# A nanobody against a DUF4102 domain-containing protein

The target, from a gammaproteobacterial DUF4102 domain-containing protein: MYIDHDCVEWVKGLYSNPSNSSSTELEVSDTEIIGLKNLSGKTGNKRFLLRYKFNTRKCSITIGRFPDIDINQARKVVRKYKGMIADGIEPKV

The starting nanobody (VHH): EVQLLESGGGEVQPGGSLRLSCAASGFTLSNYDTSWYRQAPGKQREWVSIIYRFGVTLYAESVKGRFTISRDNAKNTLYLQMSSLRAEDTAVYYCARSEAFYDDPDDPPIDYWGQGTLVTVKP

Folding the sequences together gives this model.
């Protein structure tokens, strides 16, 4: 949300559902890449996640932690995963 | 059973080089994102580098340009080539397999760790 300038666009995209929420973390969607999520804890811990569907199953895979990787690096990695999915190759083994 | 076994640690002079190896068993290395972490005495374990299953590599800023992560799929082995070593690189180095199936945001997102190999850069 306000954690750095790279994340601001995600917060705008997520106003429709704040209630994912029982937990210590807030999930916001990236405005550029469908399925890329930023998970933020109450103390500011951050992680990038890809949520996707494969053969009708809802799946997710961890991309990496901020600031170990930044949003642009996360987007690059997610584009590769989405290419695998488009080719019919499941990212989960 | 999944196992990760690091080797190649040792003592080295500043400016020296080492190559760490991580032999993986119980899974095919190229089907997973795999990474190196390190832990210096008295510090928390920190991320060093990752290689994604499709071959993209990323590095922590502190090691960028000096360390190279790679893998040999035929040997099912992950490597970390370290060069221009500094005293600050002294740590136990761990290889790790990323959680592919788990979306719990707890840190780090790792389902298996190796036992570690010690790298000491002498002053």
């Amino acid at each position: 949300m306000y954690i750095d300038h790279d994340c601001v666009e995600w917060v705008k995209g997520l106003y429709s559902n704040p209630s994912n929420s029982s937990s210590t973390e807030l999930e916001v969607s990236d405005t550029e890449i469908i399925g890329l999520k930023n998970l933020s804890g109450k103390t500011g811990n951050k992680r990038f996640l890809l949520r996707y569907k494969f053969n009708t199953r809802k799946c997710s895979i961890t991309i990496g932690r901020f600031p170990d990787i930044d949003i642009n690096q996360a987007r690059k990695v997610v584009r590769k995963y989405k290419g695998m999915i488009a080719d019919g190759i499941e990212p989960k083994v | 059973e999944v196992q990760l076994l690091e080797s190649g640690g040792g003592e080295v002079q500043p400016g020296g080089s080492l190559r760490l190896s991580c032999a993986a068993s119980g899974f095919t290395l190229s089907n997973y994102d795999t990474s190196w972490y390190r832990q210096a005495p008295g510090k928390q374990r920190e991320w060093v580098s990752i290689i994604y299953r499709f071959g993209v590599t990323l590095y922590a800023e502190s090691v960028k340009g000096r360390f190279t992560i790679s893998r040999d799929n035929a040997k099912n082995t992950l490597y970390l080539q370290m060069s221009s070593l500094r005293a600050e690189d002294t740590a136990v180095y761990y290889c790790a397999r990323s959680e592919a199936f788990y979306d719990d945001p707890d840190d780090p997102p790792i389902d298996y760790w190796g036992q570690g190999t010690l790298v000491t850069v002498k002053p």

Residues are numbered sequentially along each chain, not by an antibody scheme. The binder's CDR2 lay against a helical face of the target bearing Q73, V77, K80 and Y81. CDR1 reached target Y81 and the C-terminal V93, while CDR3 met target R47, T62 and R65. All structures, and all verdicts on whether a change strengthened, weakened or preserved binding, came from computation rather than experiment.

Each mutant was compared with the reference, meaning the best design up to that point.

## CDR3 and the target's strands

The first change was Y102→G, at a CDR3 tyrosine with no lasting contact to the target. Predicted affinity was higher, and this mutant became the reference. The backbones of binder G102 and D107 now hydrogen-bonded to target R47, and framework W47 met target I69. Binder D106 lost its backbone bond to R47, and D107 its salt bridge to target R65. Glycine's flexibility probably let the loop settle differently around R47.

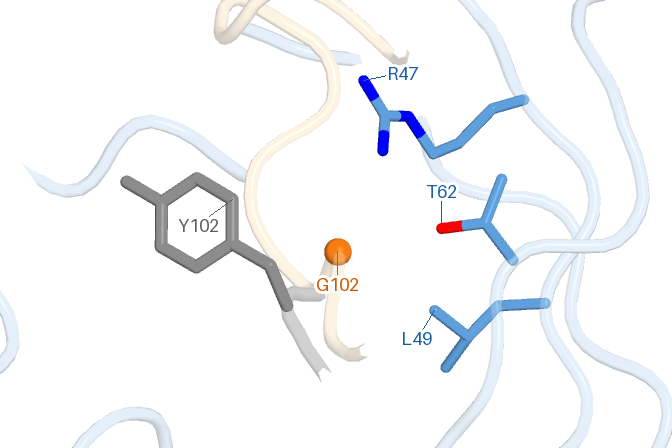
Y102→G near target R47, L49 and T62, with the old binder laid onto the new pose (old side chain gray, new one orange, target residues blue). Here and below, any dashes link polar atoms that lie close in one sampled model; the text counts only contacts that most of the models share.

The CDR3 changes F101→L, D106→R and D111→Y came together. F101 had grazed target S60 and V93, and D111 had no regular partner. D106 had rested on target G41 and T43, with hydrogen bonds to T43, N45 and the K42 and T43 backbone. The mutant ranked lower and was set aside. R106 only brushed target S23, E25 and R47, and the other new residues also made faint contacts. Losing the aspartate's bonds was a plausible cause, though this mutant did not isolate it.

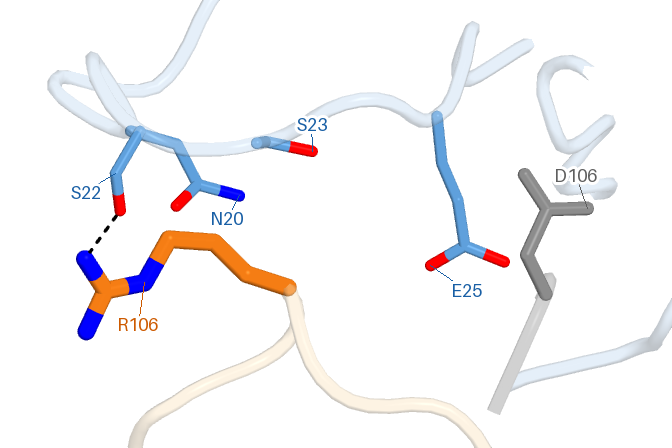
D106→R near target N20, S22, S23 and E25, with the old binder laid onto the new pose.

## Contacts around target I69 and T62

L58→Y replaced a CDR2 leucine that sat against target I69 and Q73. The change was predicted to be very harmful, and the binder could no longer be placed reliably on the target. A site that suited a compact aliphatic side chain may have lacked room for an aromatic ring.

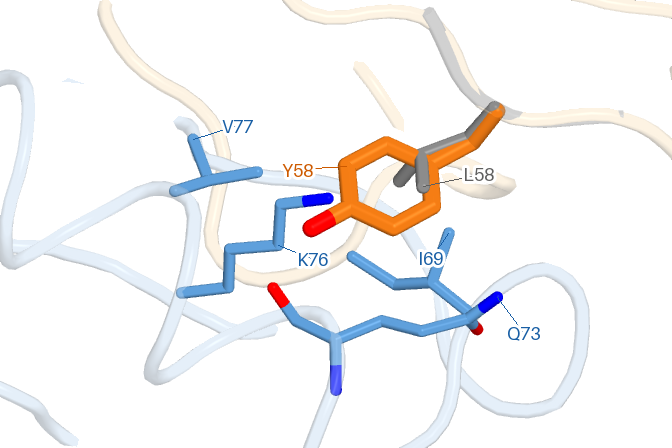
L58→Y laid onto the reference pose, near target I69, Q73, K76 and V77.

A100→G removed a CDR3 methyl group, at a residue in light contact with target S60, I61 and T62. Predicted affinity was lower. G100 still skimmed I61 and T62, but binder W47 left target I69, and binder P109 moved from target R65 to T62. The alanine may have helped hold the loop's shape, so the benefit of glycine depended on its position.

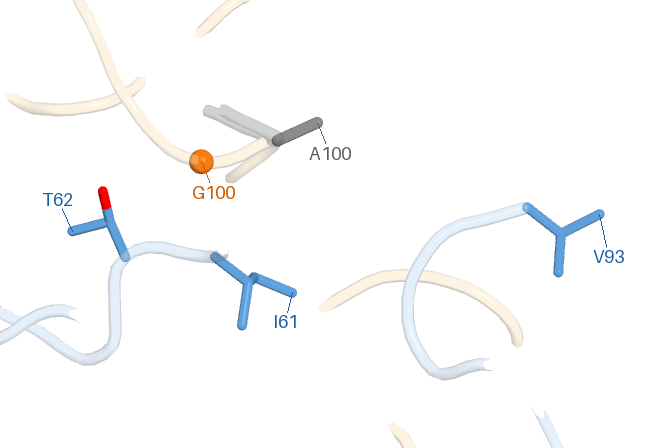
A100→G beside target I61, T62 and V93.

## CDR1 and the tip of CDR3

N31→D in CDR1 was combined with D106→R and P108→D in CDR3. In the reference, N31 had no stable partner, D106 bonded to the target's K42–N45 segment, and P108 grazed target R47. This mutant ranked far lower and gave no trustworthy complex. Removing both a hydrogen-bonding side chain and a rigid proline could have unsettled CDR3, but the effects could not be separated.

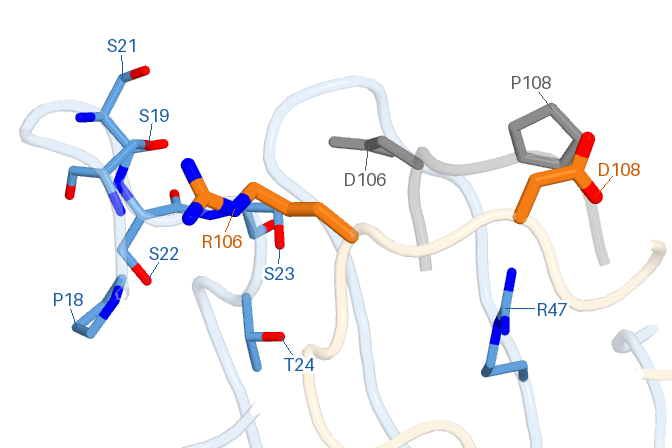
D106→R and P108→D laid onto the reference pose, near target S21–T24 and R47.

N31→D was also tried with P105→D and D107→G. Binder P105 had lain against target L39, S40 and G41, and the D107 backbone had bonded to target R47. The combination was expected to hurt binding badly. With no dependable pose to inspect, one could only infer that losing a proline and adding a glycine left the loop too loose, or that the new charges were poorly placed.

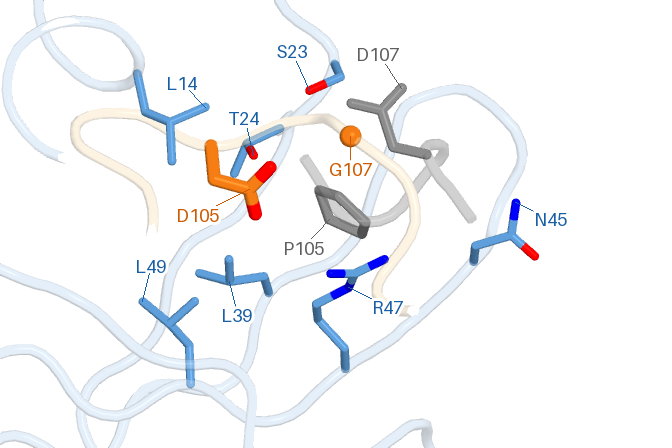
P105→D and D107→G laid onto the reference pose, near target L39, N45, R47 and L49.

## The target's helical face and C-terminus

R53→Y altered a CDR2 arginine that both leaned on target Y81 and hydrogen-bonded to it. Predicted affinity was much lower, and no clear binding mode emerged. Arginine offers a flexible stalk ending in hydrogen-bond donors, a geometry that a stiff ring probably could not reproduce.

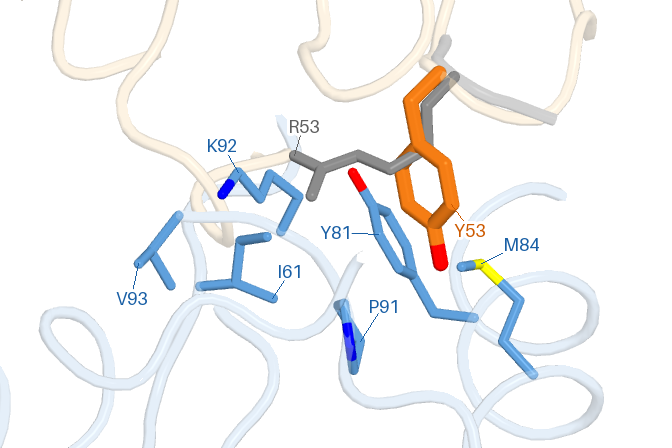
R53→Y laid onto the reference pose, near target Y81, M84, P91 and K92.

N31→E, V56→L and F101→L made one change in each CDR. N31 had been unengaged, V56 had touched target K80, and F101 had brushed target S60 and V93. The mutant ranked higher, and all three changes entered the reference. L56 now lay against target K76 and V77, while E31 grazed target P91 and L101 skimmed target S60, T62 and K92. The longer leucine at 56 may have covered the helix's nonpolar surface better, although no single change could be credited.

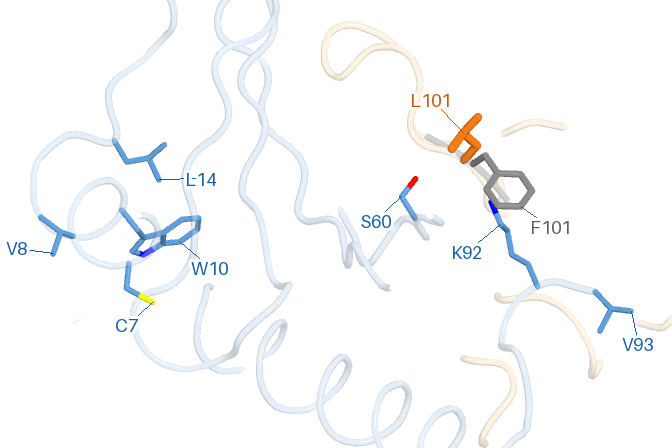
F101→L with target residues including W10, S60, K92 and V93.

## Hydrogen bonds to target T43 and Y81

D106→R was then made alone, replacing the CDR3 aspartate that nestled against target G41 and T43 and bonded to K42 and T43. It was predicted to be severely harmful, leaving the binder's placement uncertain. A short carboxylate can accept hydrogen bonds from backbone amides and a threonine hydroxyl, a role that the long, donating arginine was unlikely to fill.

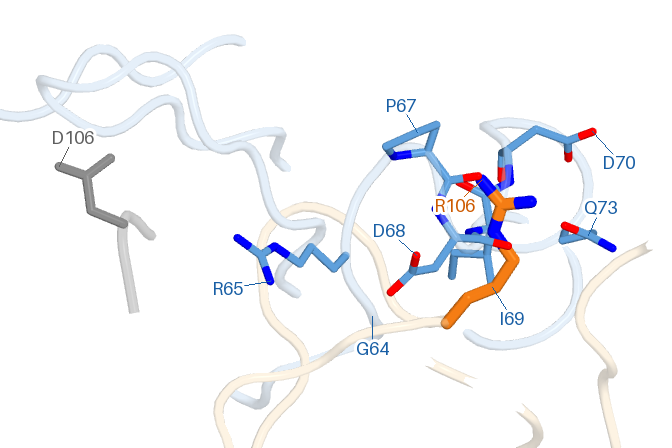
D106→R laid onto the reference pose, with target R65, D68, I69 and Q73.

Another mutant joined D106→R with D33→N and P108→D. D33 in CDR1 had hydrogen-bonded to target Y81, and P108 had lightly touched target R47 and R65. Predicted affinity was lower, so the reference stayed. The binder shifted: D108 formed a salt bridge with target R65, and framework Y37 bonded to target R65 and D68. However, R106 only grazed target E25 and R47, and neither binder N33 nor R53 bonded to Y81. The new contacts may explain why the loss was milder than with D106→R alone.

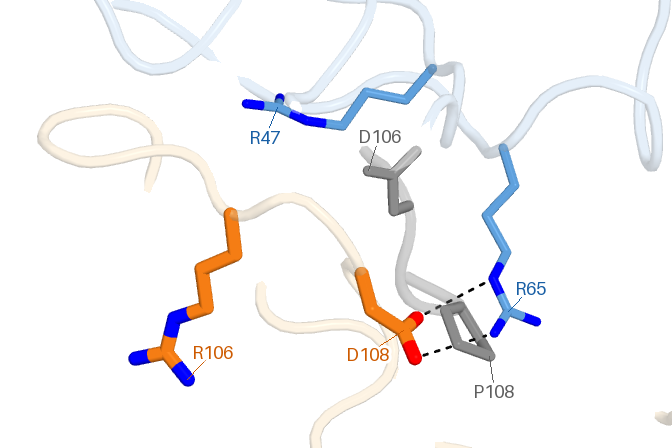
D106→R and P108→D near target R47 and R65, with the old binder laid onto the new pose.

R53→I returned to the CDR2 arginine, which in this reference held target Y81 and also bonded to the target's P91 backbone. The mutant ranked far lower, with no credible docked structure. Isoleucine is hydrophobic but has neither arginine's reach nor its donors. Together with the tyrosine result, this suggested that nonpolar contact alone was insufficient here.

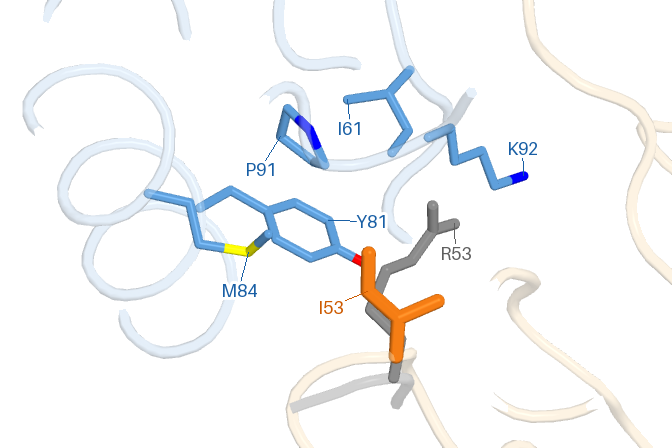
R53→I among target I61, Y81, M84, P91 and K92.

## CDR3 near target E25 and R47

P105→D replaced a proline that rested on target E25, L39, S40 and G41. The change was expected to hurt greatly. D105 sat close to the likewise negative E25, binder D106 lost its bonds to target T43, and binder E99 lost a salt bridge to target R47. Charge repulsion, perhaps with the loss of proline's stiffness, seemed to outweigh a new backbone bond from binder G102 to target S60.

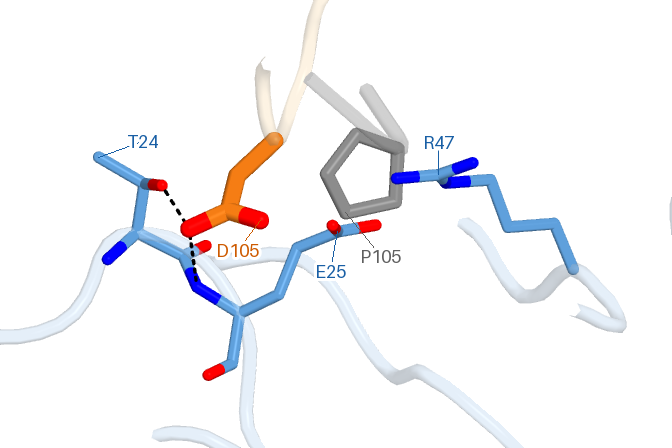
P105→D near target T24, E25 and R47, with the old binder laid onto the new pose.

D33→N, D107→G and P108→D followed. D33 had bonded to target Y81 and the D107 backbone to target R47, while P108 had skimmed R47 and R65. Predicted affinity fell. N33 and D108 found no lasting partners, and G107 only brushed R47. Binder R53 again let go of Y81, and binder E99 lost its salt bridge. Since R53 lost Y81 in both of these D33→N mutants, the aspartate may have helped position the arginine.

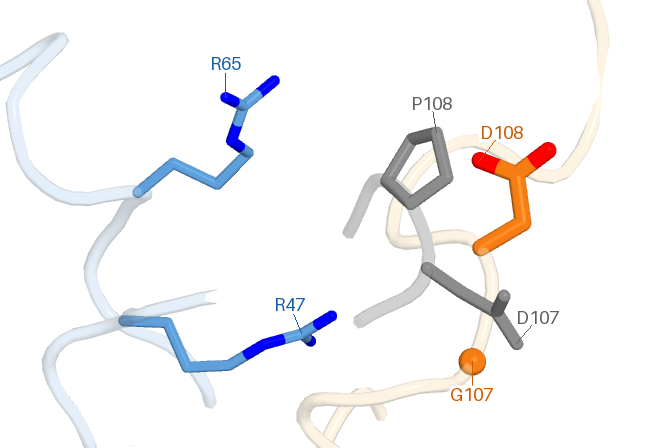
D107→G and P108→D near target R47 and R65.

D106→Y put an aromatic residue in place of the aspartate that held the target's G41–T43 stretch. It ranked far below the reference and yielded no reliable pose. As with arginine, a bulky side chain presumably could not rebuild the carboxylate's close hydrogen bonds.

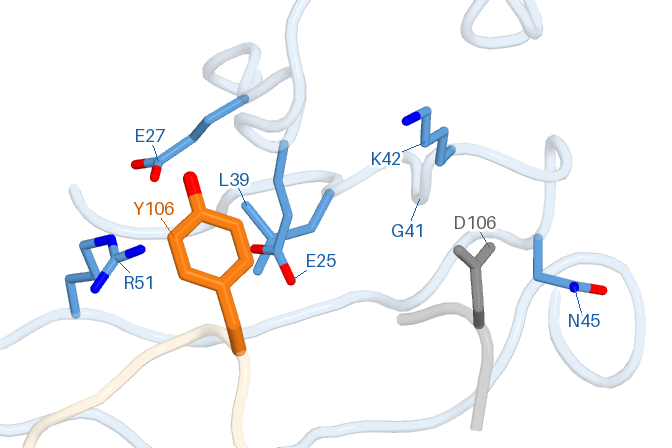
D106→Y laid onto the reference pose, near target E25, L39, G41, K42 and N45.

D33→N, L58→Q and D103→Y spanned the three CDRs. D33 had bonded to target Y81, L58 had covered target I69 and Q73, and D103 had grazed target E25 and R47. Together they were predicted to be highly harmful, and the complex was left ill defined. A polar glutamine beside I69 or a weaker hold on Y81 could have contributed, but the cause remained unresolved.

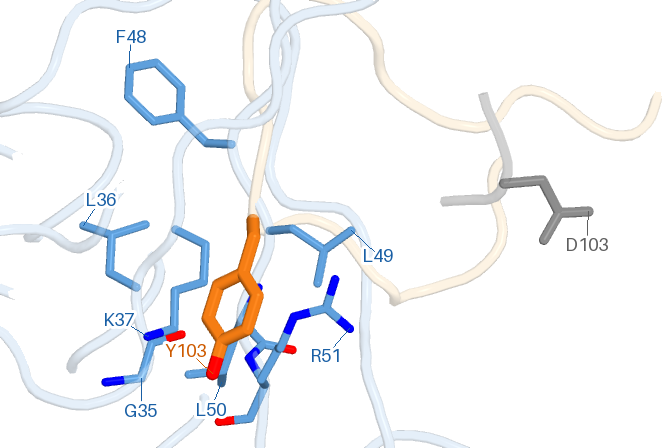
D103→Y laid onto the reference pose, near target K37, L49 and R51.

## CDR1, CDR2 and the base of CDR3

E31→D shortened a CDR1 side chain that had brushed target P91. With it came I110→R and D111→Y, at CDR3 positions without persistent target contacts. The set was expected to help, and it was carried forward as the reference. Binder D31 and Y32 now lay against target K92. Binder R53 reached target M84 and moved its backbone partner from P91 to K92, while binder A100 lost K92 and D104 lost a backbone bond to target R47. A closer fit at the target's C-terminus was one possible reason. R110 and Y111 remained unengaged, so contacts did not explain any part they played.

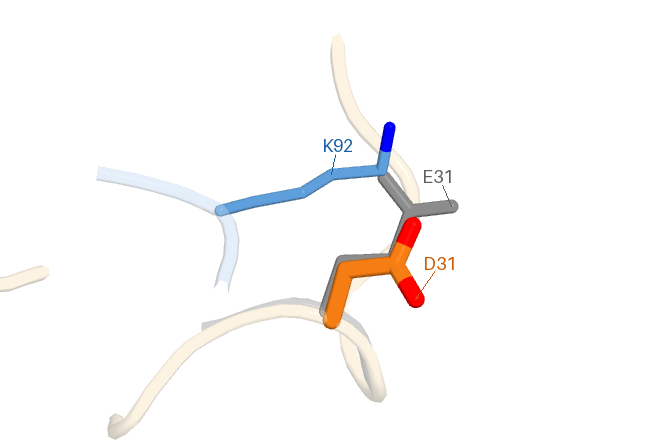
E31→D beside target K92.

D31→W was combined with Y52→V and F54→V in CDR2. D31 had touched target K92, Y52 had bonded to the target's I63 backbone and leaned on V77, and F54 had covered target V77, K80 and Y81. Predicted affinity was far lower, with no convincing pose. Two small valines probably could not replace the rings on the helix, though the bulky tryptophan may also have interfered.

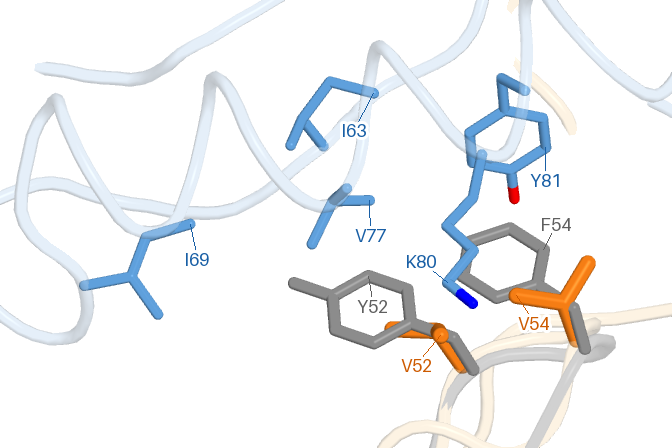
Y52→V and F54→V laid onto the reference pose, near target I63, V77, K80 and Y81.

L56→Y and L58→H in CDR2 came with P108→H in CDR3. L56 had sat on target K76 and V77, L58 had sat on target I69 and Q73, and P108 had no consistent contact. The mutant ranked much lower, and its position on the target could not be established. Like the other mutants that replaced L58, it fitted the idea that this surface preferred leucine to more polar or aromatic groups.

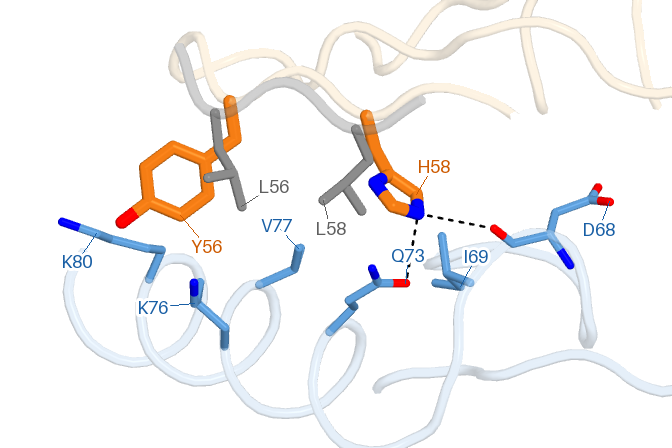
L56→Y and L58→H near target I69, Q73, K76, V77 and K80.

## The whole interface

The best design overall: EVQLLESGGGEVQPGGSLRLSCAASGFTLSDYDTSWYRQAPGKQREWVSIIYRFGLTLYAESVKGRFTISRDNAKNTLYLQMSSLRAEDTAVYYCARSEALGDDPDDPPRYYWGQGTLVTVKP

It differed from the start by N31→D (by way of glutamate), V56→L, F101→L, Y102→G, I110→R and D111→Y. It ranked far higher than the starting nanobody, and its interface was modelled with confidence.

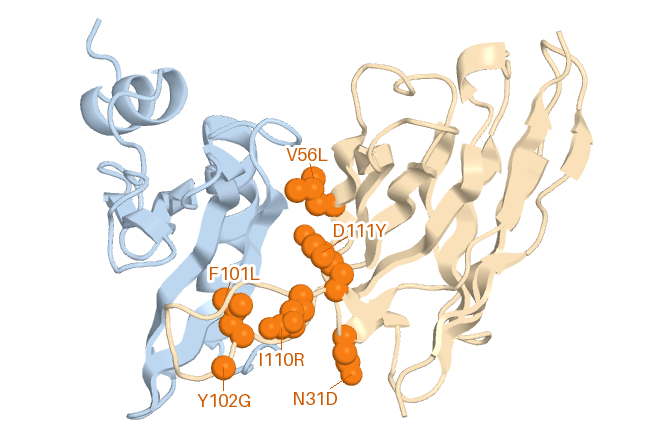
The whole final complex, with the target pale blue, the binder pale orange and the side chains that differ from the start as orange spheres.

CDR2 carried most of this interface. The predictions favored aromatic Y52 and F54 over target V77, with Y52 also bonding to the target's I63 backbone, and leucines at binder 56 and 58 against target K76, V77, I69 and Q73. They favored binder D33 and R53 as hydrogen-bond partners for target Y81. Around this core, binder D31 and Y32 met target K92, framework W47 met target D68, and binder L101 met target L49 and S60. Among these positions, only 53 and 58 were tested singly.

In CDR3, the predictions favored alanine at 100, glycine at 102, proline at 105 and aspartate at 106. Each was supported by a single change, although none was among the final model's main contacts, so they may have acted partly through loop shape. The predictions argued against replacing binder R53, putting bulky residues at 106, placing an acid at 105 beside target E25, or putting tyrosine at 58. With less certainty, they also disfavored polar residues at 58, neutralizing D33 and shrinking the CDR2 aromatics.